# Fitting a minibinder to a bacterial lactoylglutathione lyase family enzyme

A surface that mixes aromatic rings and a methionine with carboxylates and an amide poses an awkward chemical problem: a binder has to cover the greasy atoms without stranding the polar ones away from water. Such was the site on this target, a bacterial enzyme of the catechol 2,3-dioxygenase-like lactoylglutathione lyase family. The binder was a helical miniprotein of 93 residues.

Target sequence, possibly a single domain of the enzyme: MKLGYTIIYVADVPKTIAFYEAAFGLQQRFIHESNLYGEMETGETVLAFAGNEAAEMNGLAILPNDPKGPAAGWEICFVTDDVAAAYDRALSNGCRPVSAPSLKPWGQSVSYVRDLDGCIVEIASPIQKPT

Starting binder sequence: SRKSRFSFVYERAKGPLTDMHALYAIIAVALKMKKLSEEYGINYSNEELFDIGAELYKKALESRGDLETEEDMRELNREVLKEFKKILEEKKQ

Co-folded model of the target and the binder:
């Protein structure tokens, strides 16, 4: 078994993909012409977005993401060597701040934002091991 | 992939068309079928729409080769919607 896709249900797939390109520097892989589904170029595990109505059509009961309420109990973590620059880019492109970059006791710089739908996104450095 | 009631569509998709392209094309067509049937005052369940869609896709594929491009998939989907509209027009009579 392999984790092939992480699919986030969103209100507006093209808008979310454009947001992730601007805020996090990801690249679109494609957007289906229906606007109900699209994928980012994220390697072997695909970050994807689907319209909330597609979940309903498949008989899935979901609680849509709410940017103004508490976030759903999951996060995306992007790893980068320059957390401060990535955090500033995220805020400049419409992410809401949750926690500014902070160096954790285990040597990792960690920050949190919320995307346009209110999903938690962590921006963190690789874990640096003491030597 | 696991087989589905639409597996014969996935088996015809070639080249850059992925199973996810075909899956979400089918879902999009089913949503359009739902909206169109509501305009005719005919209410189908989601399962009925998928069952009707599967039969229409099967029929439309009888006269087609492999689906090698996104345009091939778009043409297939337009044919399915056209045939569904004919079904609704006949029921309205």
């Amino acid at each position: 078994m392999k984790l092939g896709y992480t699919i986030i249900y969103v209100a507006d797939v093209p808008k979310t993909i454009a947001f992730y390109e601007a805020a996090f520097g990801l690249q679109q892989r494609f957007i289906h012409e229906s606007n109900l589904y699209g994928e980012m170029e994220t390697g072997e595990t695909v970050l994807a977005f689907a319209g909330n109505e597609a979940a309903e059509m498949n008989g899935l009961a979901i609680l849509p993401n709410d940017p103004k309420g508490p976030a759903a109990g999951w996060e995306i973590c992007f790893v980068t060597d320059d957390v401060a620059a990535a955090y500033d880019r995220a805020l400049s492109n419409g992410c809401r701040p949750v926690s500014a970059p902070s160096l954790k006791p285990w040597g990792q710089s960690v920050s949190y934002v919320r995307d346009l739908d209110g999903c938690i996104v962590e921006i963190a450095s690789p874990i640096q091991k003491p030597t | 992939s696991r087989k589905s009631r639409f597996s014969f569509v996935y088996e015809r998709a070639k080249g850059p068309l992925t199973d996810m392209h075909a899956l979400y094309a089918i879902i999009a067509v089913a949503l359009k079928m739902k909206k169109l049937s509501e305009e005719y005052g005919i209410n189908y369940s989601n399962e009925e729409l998928f069952d009707i869609g599967a039969e229409l896709y099967k029929k439309a594929l009888e006269s087609r080769g492999d689906l090698e491009t996104e345009e091939d998939m778009r043409e297939l989907n337009r044919e399915v919607l056209k045939e569904f509209k004919k079904i609704l027009e006949e029921k309205k009579q």

All structures were computer models, and effects on binding were predicted by evaluating their interfaces, with nothing measured. Each variant carried mutations in the binder and was compared with the current lead, initially the starting design.

## 1. Positions 21 and 46

Mutating histidine 21 to asparagine in helix 2 and asparagine 46 to valine in helix 3 left the predicted stability of the complex about the same. Neither the starting design nor this variant could be placed reliably on the target, so there were no contacts to compare.

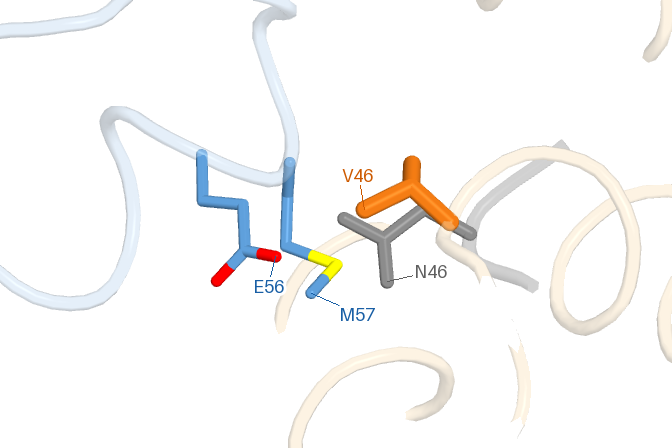
Binder asparagine 46 to valine, with the old side chain in gray, the new one in orange, and target Glu56 and Met57 in blue. Each close-up shows one of several predicted models, with close polar atoms joined by dashes; only those that persist from model to model count as bonds in the text.

## 2. Positions 24 and 27

Tyrosine 24 to phenylalanine and isoleucine 27 to leucine, both in helix 2, were together predicted to destabilize the complex. One mutation removed a hydroxyl and the other moved a branch point. With the binding geometry uncertain, the penalty could not be traced to either.

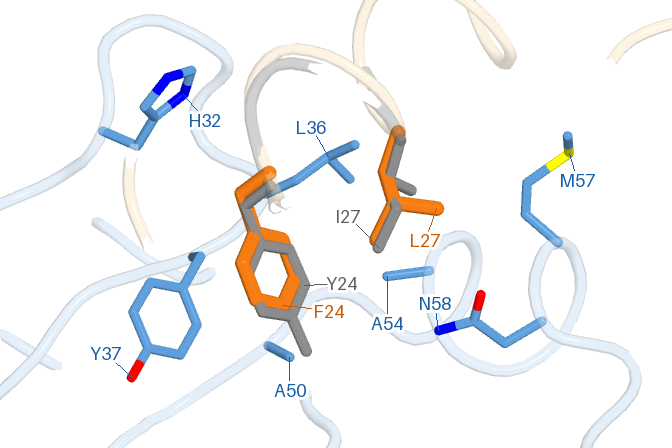
Tyrosine 24 to phenylalanine and isoleucine 27 to leucine, with target residues including Leu36, Tyr37, Ala54 and Met57.

## 3. Positions 3 and 20

Lysine 3 to arginine in helix 1, paired with methionine 20 to arginine in helix 2, made no appreciable difference to the prediction. The first kept a positive charge and the second added one, but the binder still had no dependable orientation.

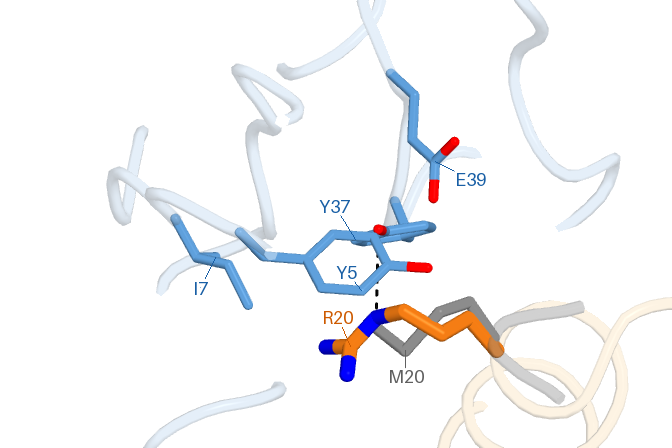
Methionine 20 to arginine, with target Tyr5, Ile7, Tyr37 and Glu39.

## 4. Position 30

Alanine 30 to phenylalanine was predicted to be roughly neutral. A large ring on helix 2 offered more nonpolar surface to bury, yet it did not settle where the binder sat.

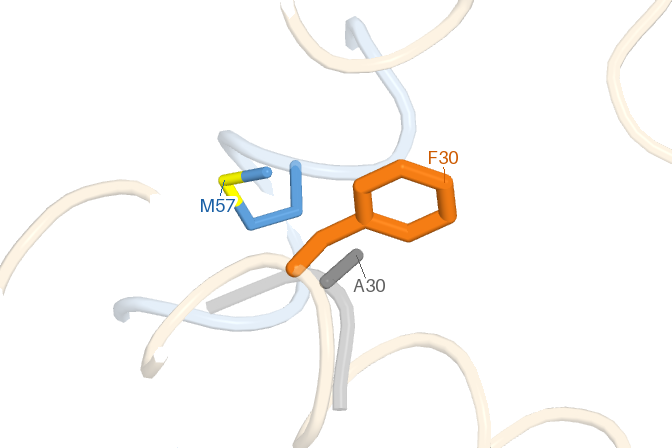
Alanine 30 to phenylalanine, with target Met57.

## 5. Position 50

Computed stability held about level when phenylalanine 50 was mutated to tyrosine. The ring in helix 3 acquired a hydroxyl, but the model was too uncertain to show whether it found a partner.

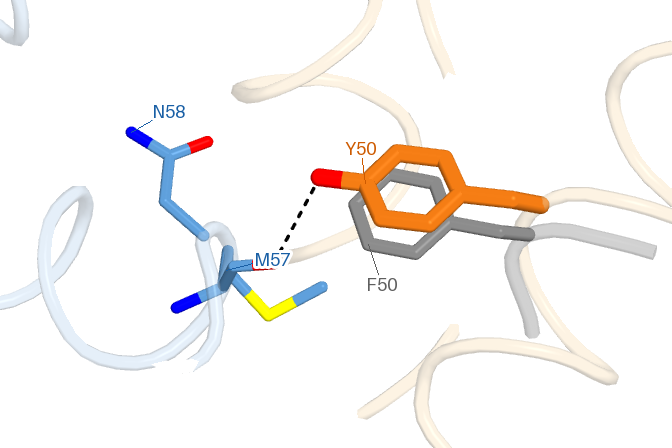
Phenylalanine 50 to tyrosine, shown with target Met57 and Asn58.

## 6. Position 28

Alanine 28 to isoleucine, in helix 2, was predicted to destabilize the complex. Isoleucine is bulkier than alanine and less favorable in a helix, so crowding or a weaker helix was plausible, although no trustworthy contacts supported either reading.

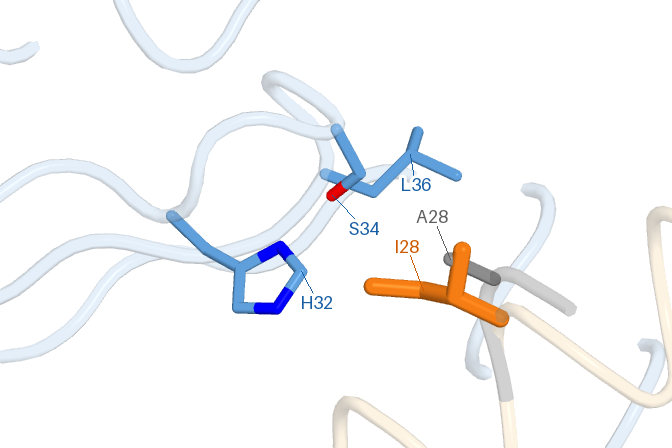
Alanine 28 to isoleucine, with target His32, Ser34 and Leu36.

## 7. Position 74

Changing arginine 74 to lysine in helix 4 had essentially no predicted effect. The positive charge survived, on an amine in place of a guanidinium group, and the binding mode remained unresolved.

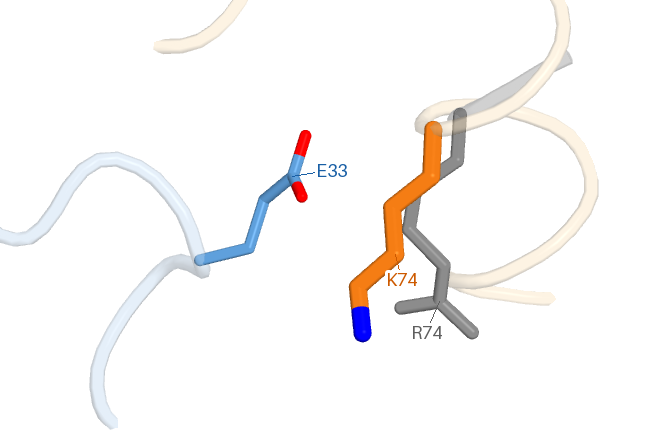
Arginine 74 to lysine, with target Glu33.

## 8. Position 21

Histidine 21 to serine was predicted neither to stabilize nor to destabilize the complex appreciably, and the starting design remained the current lead. A small polar group had again replaced the imidazole at no evident cost, but in a binder without a defined placement this said little about the ring's value.

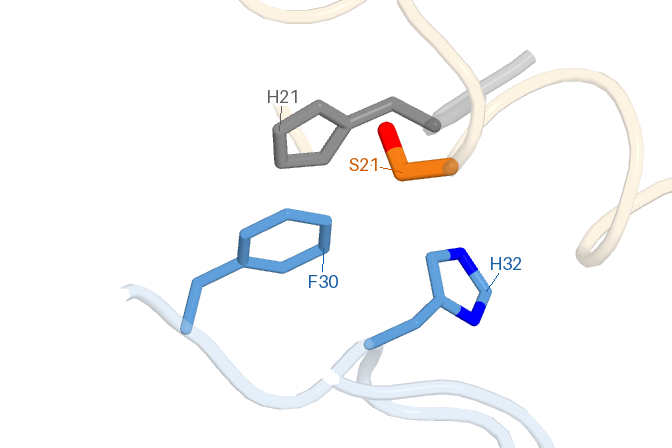
Histidine 21 to serine, with target Phe30 and His32.

## 9. Position 23

Leucine 23 to phenylalanine, in helix 2, was predicted to stabilize the complex, and this variant became the current lead. The binder now adopted a credible orientation, with its Phe23 resting against target Asn58. A flat ring can lie against an amide and reaches farther than leucine, which may explain the gain. Because it came alone, the mutation could be credited directly.

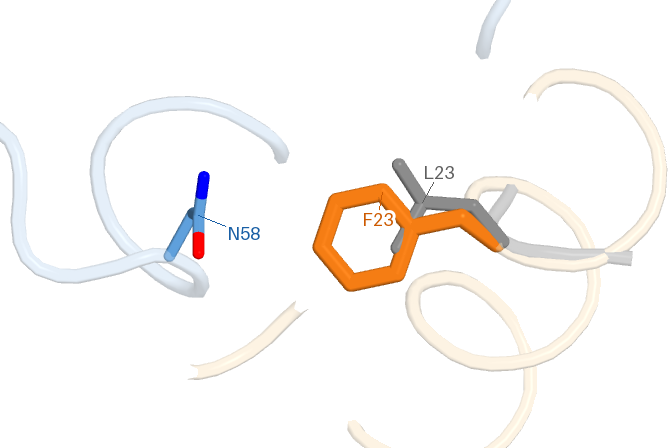
Leucine 23 to phenylalanine, with target Asn58.

## 10. Positions 21 and 24

Histidine 21 to tyrosine with tyrosine 24 to phenylalanine left predicted stability much as it was, and neither was kept. Binder Tyr21 lay against target Phe30 and His32, just as the histidine had. Binder Phe24 retained contact with target Tyr37, Ala50 and Ala54 and added Ile7, while binder Arg2 gained a hydrogen bond to the backbone of target Asn58.

One ring apparently could stand in for another. That cast some suspicion on binder Leu27 in variant 2, although the background and the accompanying mutation both differed.

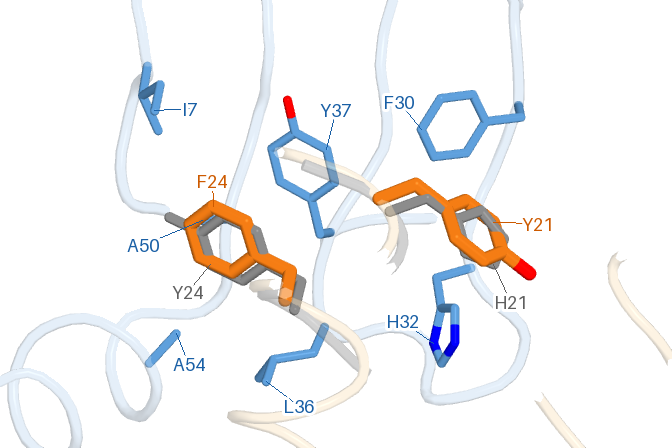
Tyrosine 24 to phenylalanine and histidine 21 to tyrosine, with target residues including Ile7, Phe30, His32 and Tyr37.

## 11. Positions 25 and 50

Alanine 25 to leucine and phenylalanine 50 to serine were together predicted to destabilize the complex severely. In the current lead, Ala25 on helix 2 touched target His32, and Phe50 covered target Met57. The variant could no longer be positioned reliably. Leucine may have been too large for its space, serine may have left the methionine uncovered, or both.

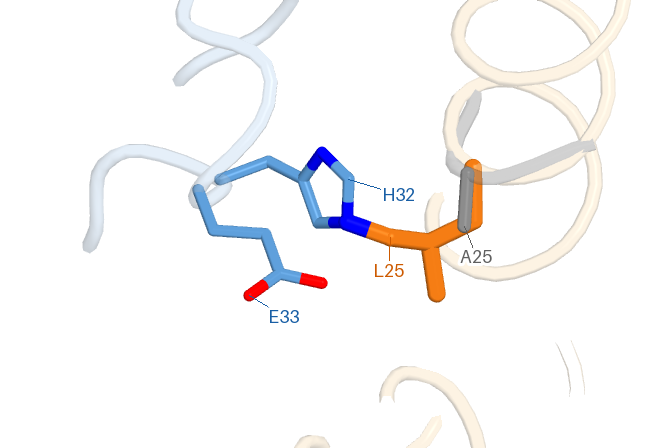
Alanine 25 to leucine, with target His32 and Glu33.

## 12. Positions 22 and 50

For alanine 22 to valine with phenylalanine 50 to glutamine, the prediction was a large stabilization, and both mutations passed into the current lead. Binder Gln50 still lay against target Met57 and also formed a hydrogen bond to its backbone, which a phenyl ring cannot do. Position 22, in helix 2, made no persistent target contact before or after.

Elsewhere, binder His21 gained a backbone hydrogen bond with target His32, and binder Tyr24 picked up target His32 and Leu36. Binder Arg2 lost its hydrogen bond to the target Met57 backbone, while binder Met20 and Ala25 parted from target Tyr5 and His32, respectively. Glutamine's mix of packing and hydrogen bonding was an attractive explanation, but valine could have contributed by adjusting the binder's own helices.

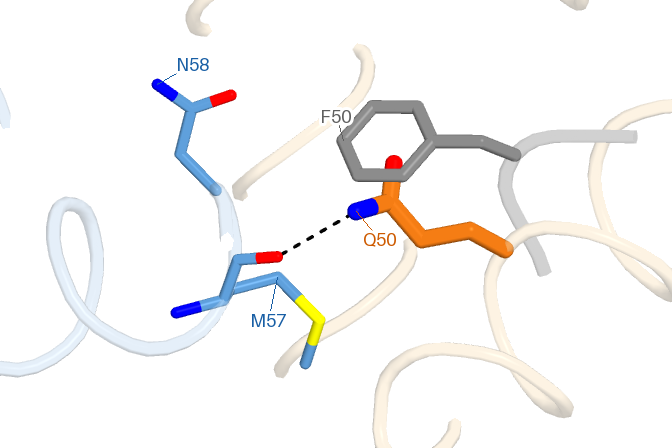
Phenylalanine 50 to glutamine, with target Met57 and Asn58.

## 13. Position 24

Tyrosine 24 to glutamine was predicted to destabilize the complex greatly. The tyrosine had spanned target His32, Leu36, Tyr37 and Ala50, whereas glutamine held on only to His32 and Tyr37. Losing the aliphatic partners suggested that this patch needed a broad nonpolar face, which a flexible amide could not supply.

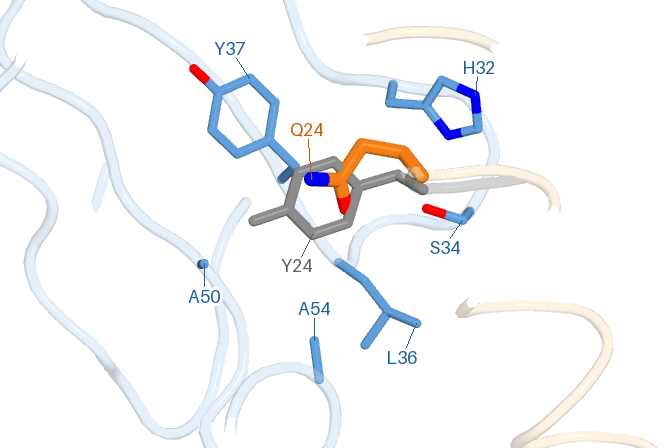
Tyrosine 24 to glutamine, with target residues including His32, Leu36, Tyr37 and Ala50.

## 14. Position 31

Mutating leucine 31 to lysine in helix 2 brought a steep fall in predicted stability. The leucine had nestled among target Leu36, Glu53 and Met57, and with lysine the binder lost its defined placement. Although the glutamate offered an opposite charge, the cost of burying an ammonium group between nonpolar side chains probably outweighed any attraction.

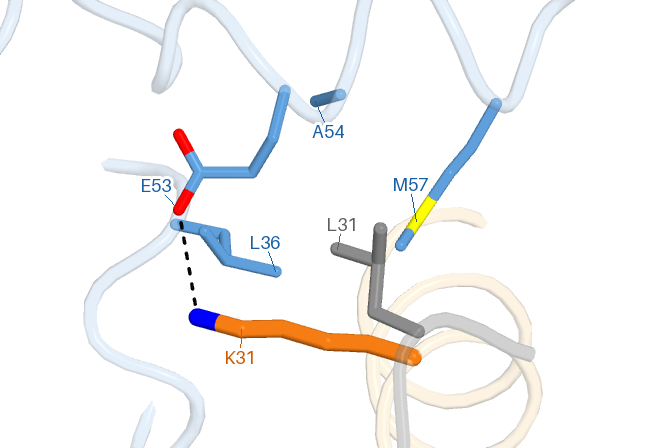
Leucine 31 to lysine, with target Leu36, Glu53, Ala54 and Met57.

## 15. Positions 2 and 30

Arginine 2 to leucine in helix 1 and alanine 30 to leucine in helix 2 were jointly predicted to stabilize the complex, and both were carried forward. Binder Arg2 had only grazed target Asn58, and its replacement merely brushed target Met57 and Asn58. Binder Leu30 met target Met57 as alanine had, perhaps covering it more fully.

Binder His21 also gained a hydrogen bond to target His32, while packing was lost between binder Ile27 and target Asn58 and between binder Arg74 and target Glu33. Neither mutation was isolated. Phenylalanine at position 30 had been neutral in the starting design, so any benefit of bulk there probably depended on shape or background.

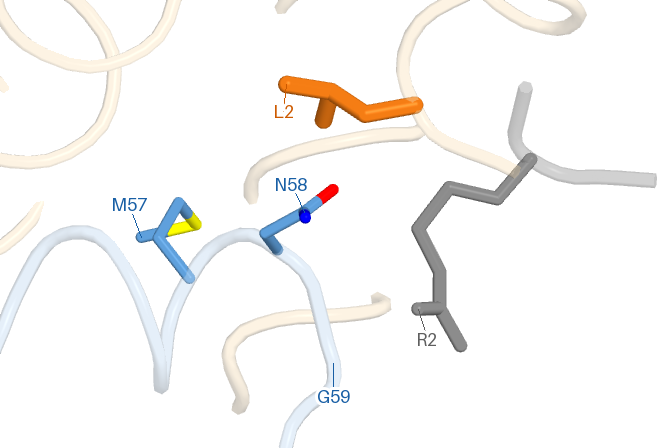
Arginine 2 to leucine, with target Met57, Asn58 and Gly59.

## 16. Positions 24 and 74

Tyrosine 24 to alanine combined with arginine 74 to alanine was predicted to destabilize the complex sharply. Binder Ala24 reached target His32 but no longer Leu36 or Tyr37, and binder Ala74 gave up the salt bridge to target Glu33. Binder His21 lost its hydrogen bonds with target His32, binder Met20 shifted from target Phe30 to Tyr5, and binder Ile27 regained target Asn58. Variant 13 made the missing ring a likely contributor, but the salt bridge's share remained unknown.

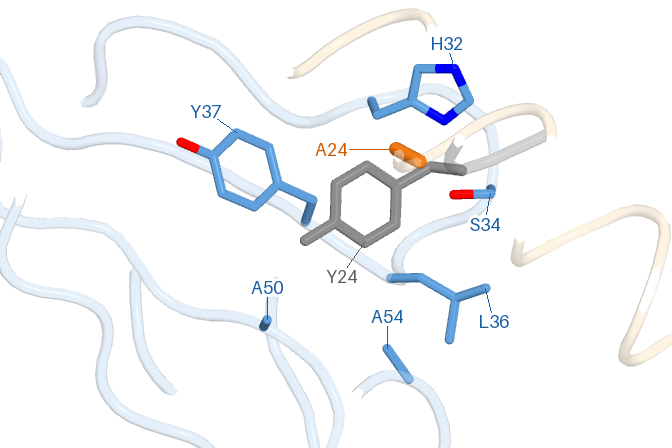
Tyrosine 24 to alanine, with target residues including His32, Leu36 and Tyr37.

## 17. Positions 2 and 23

With leucine 2 mutated to isoleucine and phenylalanine 23 to valine, the modelled complex was destabilized. Binder Ile2 engaged target Asn58 through packing and a backbone hydrogen bond, but binder Val23 lost the ring's contact with that residue. Binder His21 replaced Met20 against target Phe30 and lost a hydrogen bond to target His32, while binder Tyr24 added target Ala50 and Ala54. Taken with variant 9, this suggested that the new contacts could not make up for the ring at position 23, although an effect of isoleucine was not excluded.

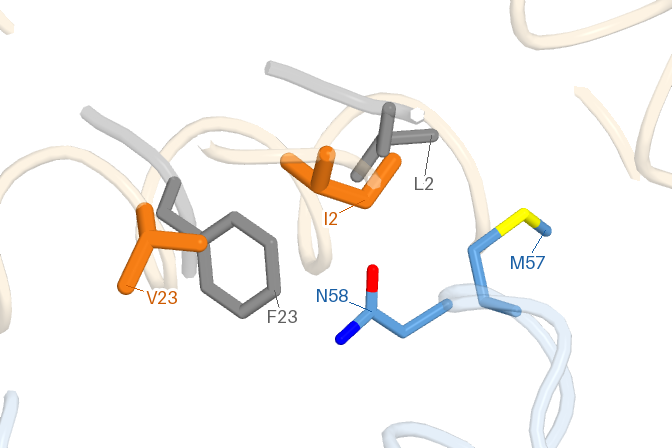
Leucine 2 to isoleucine and phenylalanine 23 to valine, with target Met57 and Asn58.

## 18. Positions 28 and 46

Alanine 28 to arginine and asparagine 46 to histidine were predicted, as a pair, to destabilize the complex. Binder Ala28 had only skimmed target Ser34 and Leu36, whereas arginine pressed against Ser34 and hydrogen-bonded to the backbone of target Glu33. Binder His46 kept the asparagine's hydrogen bond to the target Glu56 backbone and its contact with Met57, and added packing against Glu56.

These contacts did not explain the loss. Restraining and partly desolvating a long arginine may have been costly, and isoleucine had also fared poorly there, but histidine could equally have been responsible.

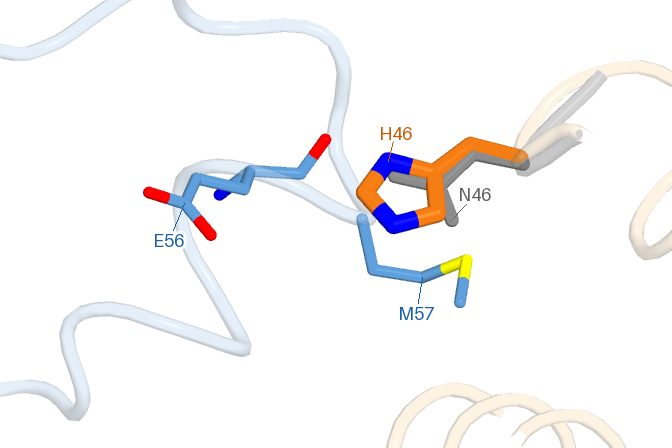
Asparagine 46 to histidine, with target Glu56 and Met57.

## The resulting design

Variant 15 ranked best overall, with a confidently modelled interface and a complex predicted to be far more stable than that of the starting design. It carried arginine 2 to leucine, alanine 22 to valine, leucine 23 to phenylalanine, alanine 30 to leucine and phenylalanine 50 to glutamine.

Final binder sequence: SLKSRFSFVYERAKGPLTDMHVFYAIIAVLLKMKKLSEEYGINYSNEELQDIGAELYKKALESRGDLETEEDMRELNREVLKEFKKILEEKKQ

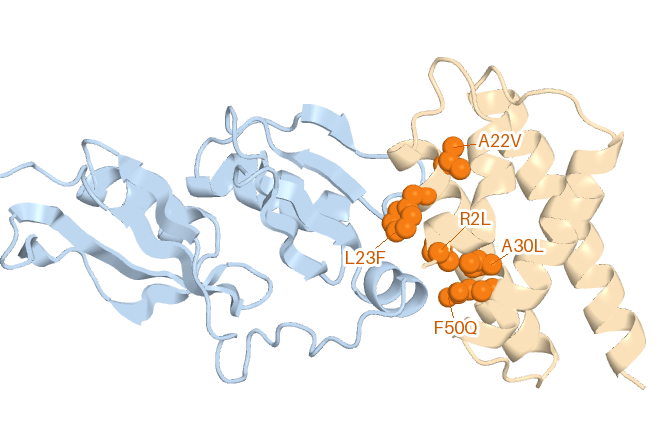
The whole final complex, with the target in pale blue, the binder in pale orange, and side chains that differ from the start as orange spheres.

## What this target wants from a binder

The predictions favored a largely nonpolar face on binder helix 2. Single mutations gave the firmest support for an aromatic ring at position 23 against target Asn58, another at 24 across target His32, Leu36 and Tyr37, and leucine at 31 among target Leu36, Glu53 and Met57. In the final model, binder Ile27 and Leu30 added aliphatic cover for target Met57, and binder Met20 lay against target Phe30 and Tyr37.

Around that face, the favored design placed polar groups with specific partners, though their individual worth was less certain. The amides of binder Asn46 and Gln50 hydrogen-bonded to the target backbone at Glu56 and Met57, respectively, and binder His21 bonded to target His32. Binder Arg74 formed a salt bridge with target Glu33, which also had the like charge of binder Glu70 nearby, a possible liability that went untested.

The predictions argued against small or flexible polar replacements for the ring at binder position 24, a positive charge at 31 and smaller aliphatic side chains at 23. More tentatively, they favored keeping alanine at 25 and 28, where every variant with a larger side chain ranked lower, even one that made additional contacts.